Variants of a helical minibinder against Ruminococcus gp16

The target was the Mu-like prophage protein gp16 from Ruminococcus, or possibly one domain of it. Its binding site consisted mostly of loops, bordered by helices.

Target sequence: MTTISTSQISRIYAAARDLGMSTKGDGDDLHALVYAVTGKDSIRQLTAAEAREVIRELDKRSAPPDANRRKPAPDPSVYPPGQMTPSQINKCWRLIYSVCESDPSEVPPADRLAGAAERFVGQRPNMMAKNPFRFFTQEQGSQLIESLKRLEYSAEVKKLKRDRKG

Starting binder, 69 residues: MSRRERRARARRRASRRANREALRLEREFAAERGGGRPTPEDVDELADLLYPLEQRFYRAEERALRRYP

A model of the two together, with the target as the first chain:
């Protein structure tokens, strides 16, 4: 059981403020909502799961009438010019799979790619998310690709050395 | 430093800040579930939590483009 984090507390209060809810005083709007959702009257005593339920309820109230609009499907035309492109992302995956083929390891390809990004770009992608690179810029993507090309070359050299032995 | 270099620096800063916060959220999310493989429902829930951060990141990019055209 994980206790509510500071980040979750901040988002609860920010969402409530954006909705115009009172957040202080006895019987305020926010604590009434928290109680209705969780049965608890203290935000700091919530579990992380309970906090997510409260956040989901707050998001429903701030969302348009169509709940599906809270998370619109990505449109290619809404990819900002400075964001890492789908083409760059696909290239990174192709390169890391090539590395894994030439220089096999027990580390899964996704973890090898994340490690490469952390090492060579200084920024680790969110591999749990549908788009791990959503917060990467186009420049960071180019930097990662060039670094992965160097890794691929090194992996090919290792393969050649192994093949020479056999 | 040129306007284009300043724009790139601003974008990188926004990217690193947003990504760091997203990783913190992801770690908290994973810890709550005991570190197992996420279900499709878990992935959707995480996406909902990341959406406001993503919108803030896009607005920061737009600001950088206006400030340093």
């Amino acid at each position: 059981m994980t206790t509510i984090s500071t980040s979750q507390i901040s988002r609860i209060y920010a969402a409530a403020r954006d909705l115009g809810m009172s957040t202080k005083g006895d019987g305020d709007d926010l604590h009434a909502l928290v109680y209705a959702v969780t049965g608890k009257d203290s935000i700091r005593q919530l579990t992380a799961a309970e906090a997510r339920e409260v956040i989901r309820e707050l998001d429903k109230r701030s969302a348009p009438p169509d709940a599906n609009r809270r998370k619109p499907a990505p449109d290619p035309s809404v990819y900002p010019p400075g964001q890492m492109t789908p083409s760059q992302i696909n290239k990174c995956w192709r390169l890391i799979y090539s590395v894994c083929e030439s220089d096999p390891s027990e580390v899964p390809p996704a973890d090898r790619l994340a490690g490469a990004a952390e090492r060579f770009v200084g920024q680790r992608p969110n591999m749990m998310a549908k788009n791990p690179f959503r917060f990467f810029t186009q420049e960071q993507g180019s930097q990662l690709i060039e670094s992965l090309k160097r890794l691929e070359y090194s992996a090919e050299v290792k393969k050649l050395k192994r093949d020479r032995k056999g | 430093m040129s306007r284009r270099e300043r724009r790139a620096r601003a974008r990188r800063r926004a990217s690193r800040r947003a990504n760091r916060e997203a990783l913190r959220l992801e770690r908290e999310f994973a810890a709550e579930r005991g570190g197992g493989r996420p279900t499709p429902e878990d992935v959707d829930e995480l996406a909902d939590l990341l959406y406001p951060l993503e919108q803030r990141f896009y607005r920061a990019e737009e600001r950088a483009l206006r400030r340093y055209p």

All structures and binding effects described here were computed, and none was measured. The binder began with its two helices around target Phe135, near the polar target residues Gln123, Arg134 and Gln140. Each round mutated the incumbent, the best binder so far, and was compared with it. Mutations were carried forward only when the variant became the incumbent.

Round 1 tried Glu45→Trp, and the variant was predicted to bind more weakly. Binder Glu45, on helix 2, had no steady contact with the target, yet with tryptophan there the binder could not be placed reliably. The contacts did not explain the loss.

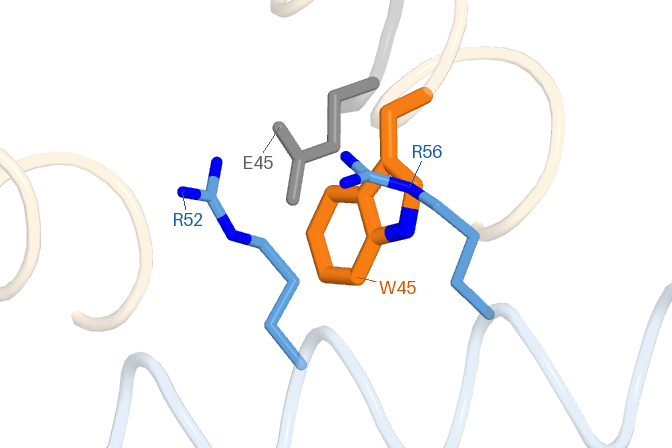
Glu45→Trp with target Arg52 and Arg56, showing the old side chain in gray, the new in orange and target residues in blue. Dashes in these pictures mark polar contacts in a single prediction; only those that persist from model to model count as bonds in the text.

In round 2, Arg11→Ile left predicted binding about the same. This helix 1 arginine only grazed target Gly82 and Thr137, and isoleucine still brushed Thr137, so there was apparently little to lose in this pose.

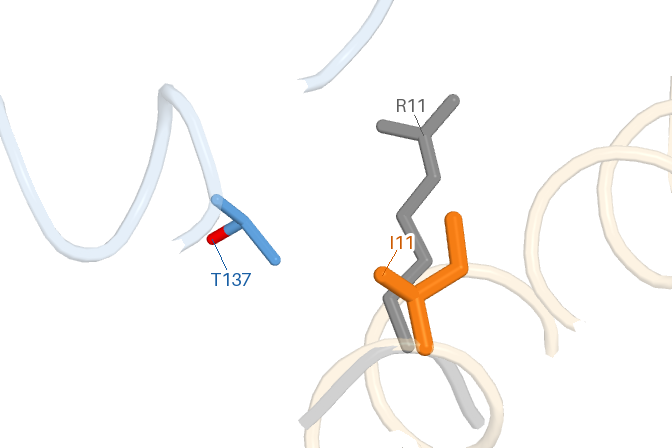
Arg11→Ile beside target Thr137.

With Asn19→Thr/Phe29→Trp in round 3, the modelled interface deteriorated sharply. On helix 1, Asn19 had hydrogen-bonded to the backbone of target Arg124, while Phe29 had rested against target Met128. The variant had no dependable pose. Threonine may have been too short to keep the bond, but the larger tryptophan could also have been responsible.

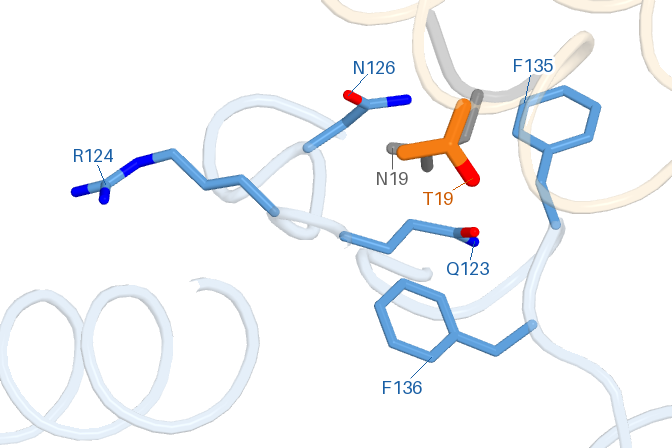
Asn19→Thr among target Gln123, Arg124, Asn126 and Phe135.

Round 4 introduced Tyr51→Ala/Glu61→Ile, which was predicted to bind far more tightly and became the incumbent. Both positions lay on helix 2. Position 51 made no steady contact before or after. Glu61 had only skimmed target Pro80, Gly82 and Gln83, whereas isoleucine settled against Gly82. Glycine leaves its backbone accessible, and a nonpolar side chain can cover it without the cost of burying a charge.

The pose also shifted. Binder Arg4 and Glu5 gained hydrogen bonds to target His31 and Ser42, respectively, while binder Arg12 lost its salt bridge to target Glu139, and binder Phe29 and Pro38 left target Met128. Neither mutation was tested alone, so the credit belonged to the pair.

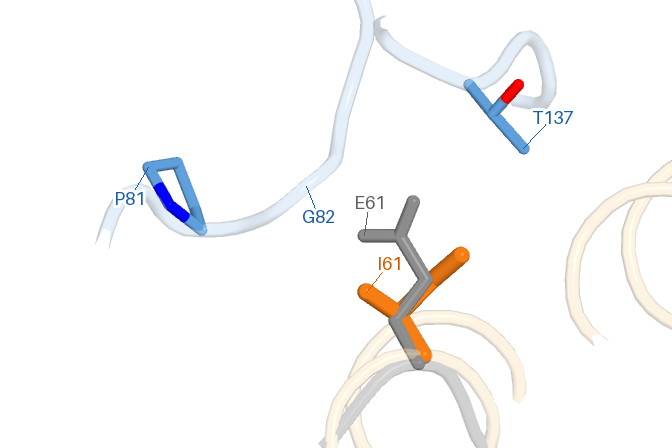
Glu61→Ile with target Pro81, Gly82 and Thr137.

Glu54→Tyr/Tyr58→Arg, in round 5, was predicted to bind much more weakly. On helix 2, Glu54 had formed a salt bridge with target Arg134, and Tyr58 had leaned on target Gln83. No reliable pose emerged. Removing a negative charge and adding a positive one near that arginine plausibly turned attraction into repulsion.

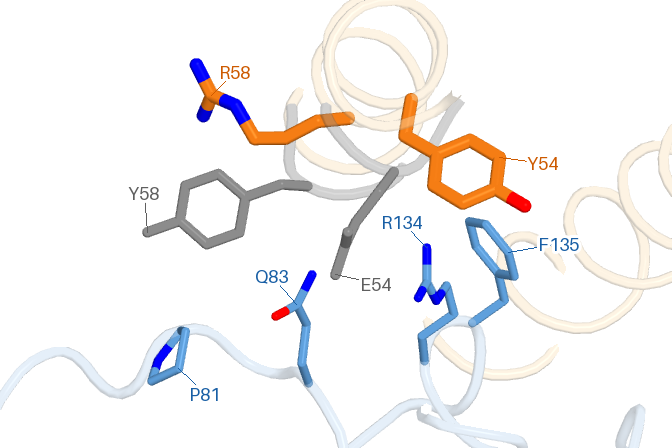
Glu54→Tyr/Tyr58→Arg near target Gln83, Arg134 and Phe135.

Round 6 brought Arg11→Met/Ile61→Val, and the modelled interface deteriorated. In the incumbent's pose, binder Arg11 made salt bridges with target Asp26 and Glu139, which neutral methionine could not replace. Valine, a carbon smaller than isoleucine, only brushed target Gly82 and its neighbours. Either loss could have mattered. Arg11 had been nearly idle in round 2, a reminder that a residue's role depends on the pose.

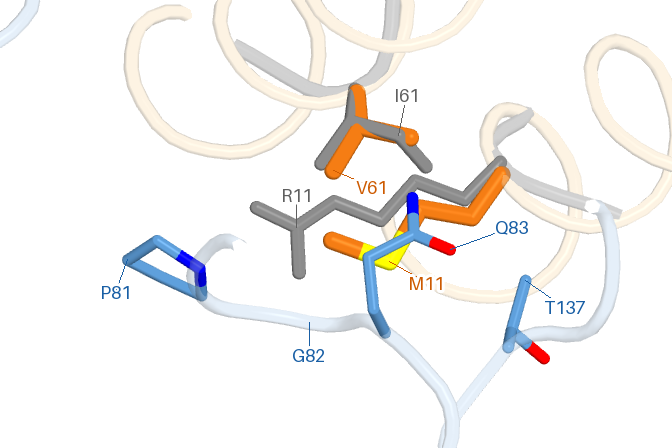
Arg11→Met/Ile61→Val with target Pro81, Gly82, Gln83 and Thr137.

After Ser15→Glu in round 7, predicted binding was far weaker. This helix 1 serine had hydrogen-bonded to target Gln123, Gln140 and the backbone of Phe135. The variant could not be positioned with confidence, probably because a long, charged side chain did not fit a polar niche suited to a small hydroxyl.

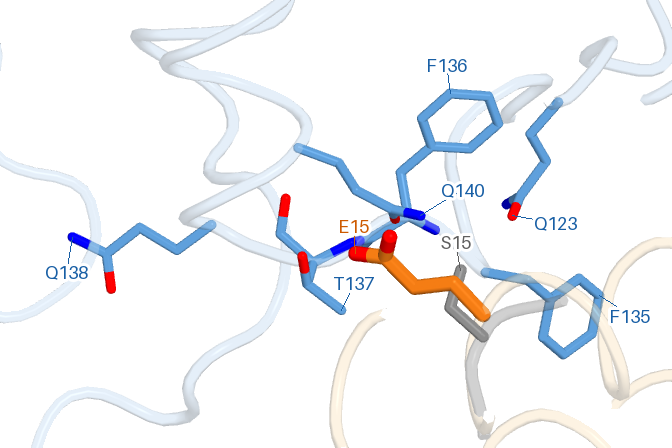
Ser15→Glu among target Gln123, Phe135, Thr137 and Gln140.

The round 8 variant, Arg4→Asn/Arg12→Val, was predicted to bind more weakly. Near the start of helix 1, Arg4 had lain against target His31 and hydrogen-bonded to it, whereas the shorter asparagine found no steady partner. Binder position 12 touched the target only lightly either way. The pose moved, also separating binder Glu5 from target Ser42 and binder Arg7 from target Asp26, which suggested that this end of the helix had loosened.

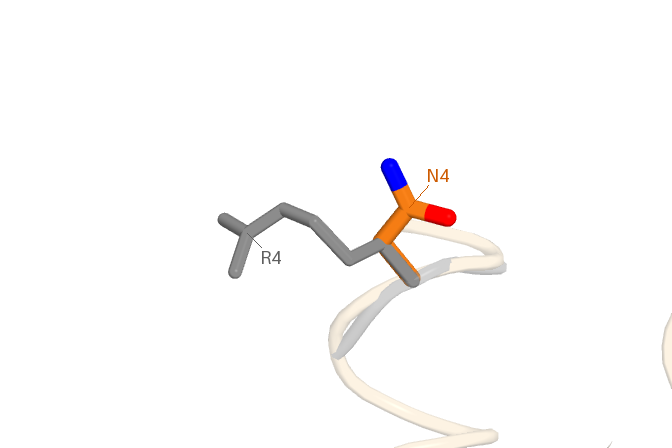
Arg4→Asn, with no target residue close enough to be drawn.

Round 9 paired Asp44→His/Leu53→Phe, and the modelled interface deteriorated greatly. On helix 2, Asp44 had made a salt bridge with target Lys130, and Leu53 had sat against target Phe135. The variant's placement was uncertain. Lost charge pairing and crowding of the target's aromatic ring were both possible causes.

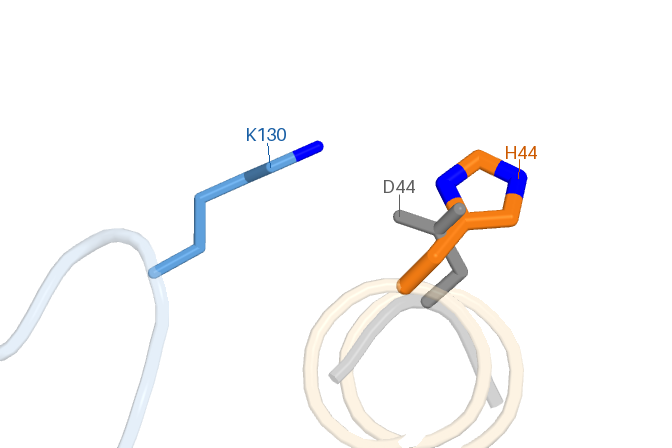
Asp44→His beside target Lys130.

Leu65→Phe weakened predicted binding in round 10. Leucine, late in helix 2, had nestled against target Tyr79, but phenylalanine held no steady contact. The rigid ring perhaps could not fit where the branched side chain had, despite offering more nonpolar surface.

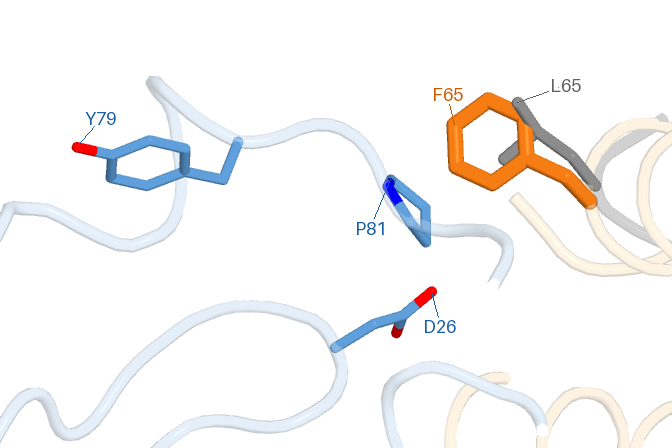
Leu65→Phe with target Asp26, Tyr79 and Pro81.

In round 11, Glu26→Met/Asp44→Gly was predicted to bind far more weakly. The mutations removed the carboxylates that had hydrogen-bonded to target Asn126 and paired with target Lys130, and left no trustworthy pose. Glycine may also have destabilized helix 2. As in round 9, the effect of losing binder Asp44 could not be separated from the accompanying change.

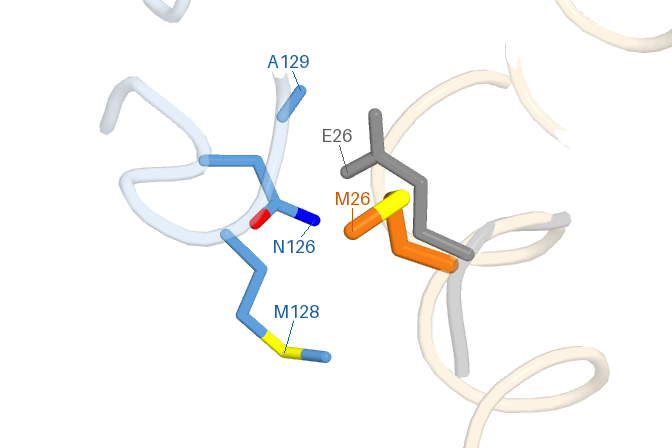
Glu26→Met near target Asn126, Met128 and Ala129.

Round 12 tested Ser15→Leu/Arg16→His, and the modelled interface deteriorated severely. Binder Arg16 had only grazed target Val121 and Gln123, while Ser15 had supplied the hydrogen bonds described in round 7. No convincing pose remained. Leucine's bulk and missing hydroxyl offered a likely explanation, although histidine may have contributed.

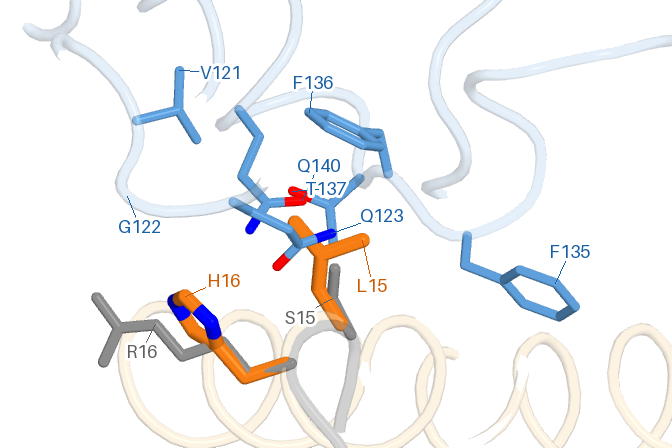
Ser15→Leu/Arg16→His with target Val121, Gln123, Phe135 and Gln140.

With Asn19→Gln in round 13, the binder was predicted to bind more weakly. Glutamine lay against target Gln123 and Phe135 but lost the hydrogen bond to the Arg124 backbone. The pose shifted, and binder Arg4 let go of target His31. The same amide on a longer side chain apparently missed the geometry that the backbone required.

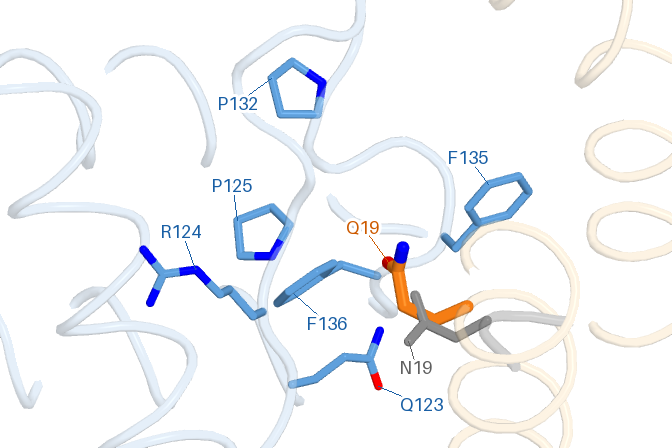
Asn19→Gln among target Gln123, Arg124 and Phe135.

Round 14 tried Tyr58→Asp, and the modelled interface improved, making this variant the incumbent. Tyrosine had simply rested on target Gln83. Aspartate hydrogen-bonded to that residue and joined binder Glu54 in pairing with target Arg134. These polar interactions seemingly outweighed the packing lost between binder Leu50 and target Arg134, and between binder Phe57 and target Thr137. A preference for negative charge here also fitted round 5.

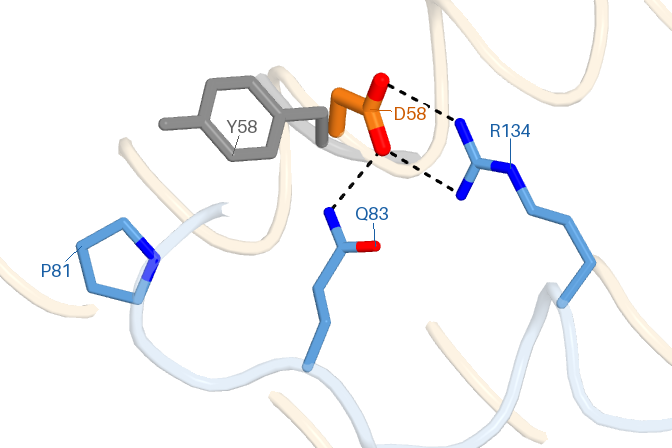
Tyr58→Asp with target Pro81, Gln83 and Arg134.

Ser15→Glu/Leu23→Met followed in round 15 and was predicted to bind much more weakly. Leu23, on helix 1, had contacted target Asn126, and the variant had no reliable pose. Ser15→Glu alone had done similar damage in round 7, so disrupting the serine's niche was probably sufficient.

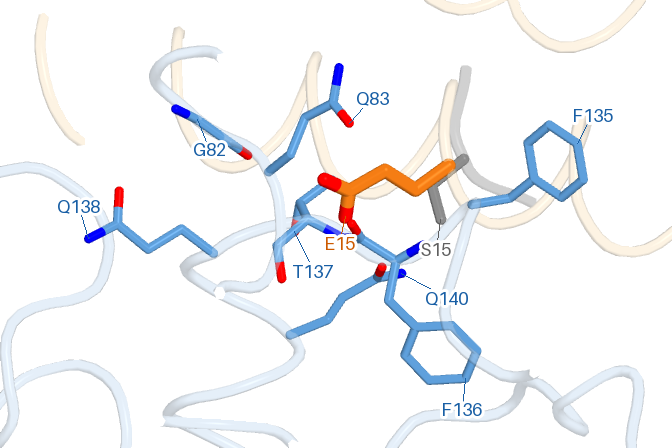
Ser15→Glu near target Gln83, Phe135, Thr137 and Gln140.

In round 16, Arg9→Ala/Leu23→His made no appreciable difference to predicted binding. On helix 1, alanine gave up a salt bridge to target Asp41, while histidine kept the contact with target Asn126 and added hydrogen bonds to it and to the Arg124 backbone. Gain and loss may have cancelled, and the incumbent stayed.

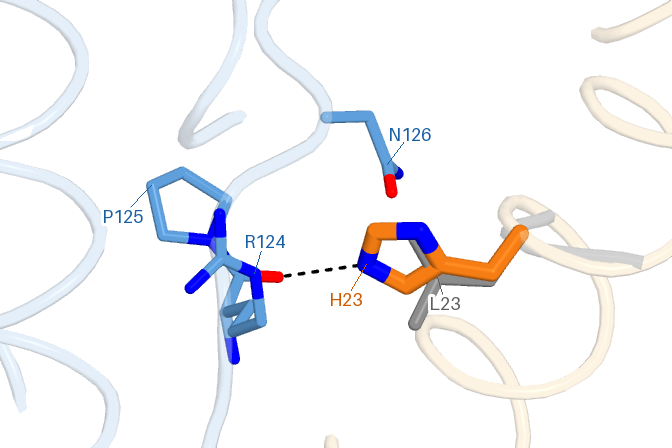
Leu23→His beside target Arg124, Pro125 and Asn126.

Round 17 took Glu54→Tyr alone, and the modelled interface deteriorated. Tyrosine preserved the packing against target Arg134 and Phe135 but could not make the salt bridge, suggesting that the charge itself mattered. New contacts from binder Glu32, including a salt bridge to target Arg52, did not compensate.

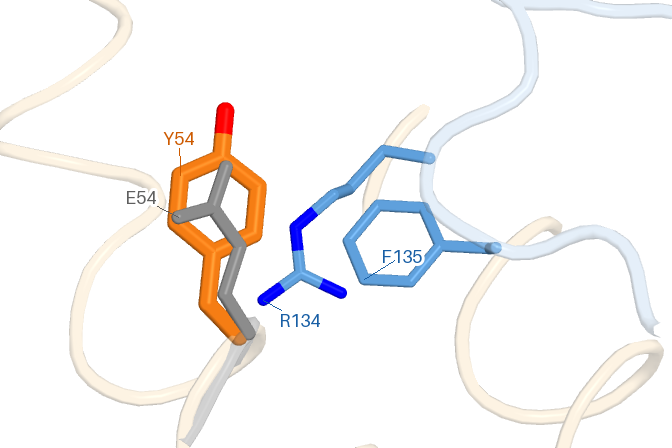
Glu54→Tyr with target Arg134 and Phe135.

Arg12→Leu, in round 18, was predicted to bind about as tightly as the incumbent and was not kept. This helix 1 position exchanged a salt bridge with target Asp41 for packing against target Gln140, apparently an even trade.

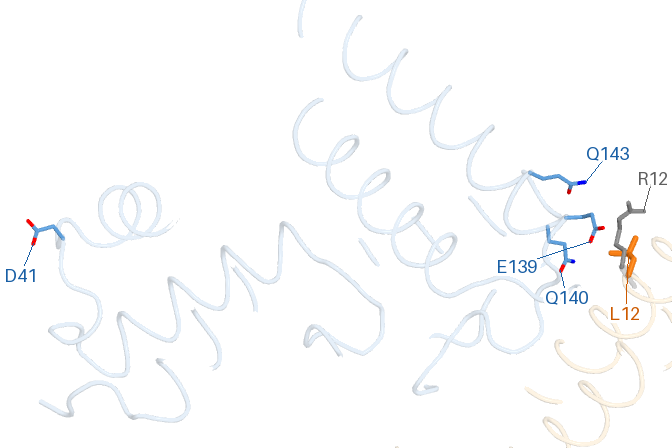
Arg12→Leu among target Asp41, Glu139, Gln140 and Gln143.

The best design overall was the round 14 variant, carrying Tyr51→Ala/Tyr58→Asp/Glu61→Ile. It was predicted to bind far more tightly than the start, with a confidently modelled interface.

Final binder: MSRRERRARARRRASRRANREALRLEREFAAERGGGRPTPEDVDELADLLAPLEQRFDRAIERALRRYP

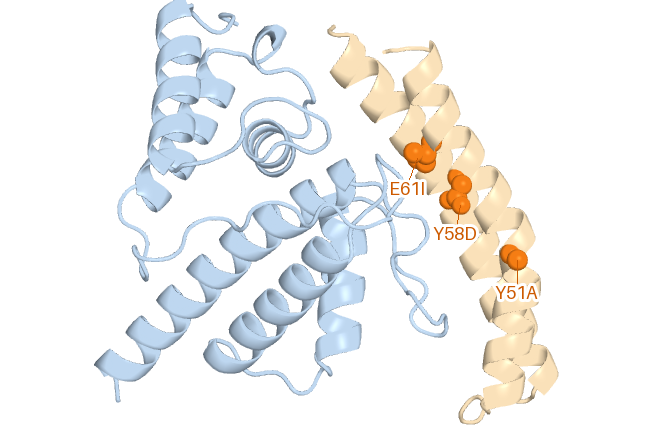
The whole final complex, with the target pale blue, the binder pale orange and side chains that differ from the start as orange spheres.

For this target, the predictions favored a nonpolar surface around target Phe135, supplied by binder Ala18, Ala22, Leu53 and Phe57, beside short polar side chains: binder Ser15 for target Gln123 and Gln140, and binder Asn19 for the backbone of target Arg124. Helix 2 did best with acids at 54 and 58 facing target Arg134, and with isoleucine at 61 over target Gly82, introduced together with alanine at 51. Early in helix 1, Arg4, Arg7 and Arg11 complemented target Asp28 and Asp26, while binder position 12 tolerated leucine. The predictions argued against enlarging binder Ser15, changing the reach of Asn19, removing negative charge near target Arg134, or adding aromatic bulk at binder positions 45 and 65.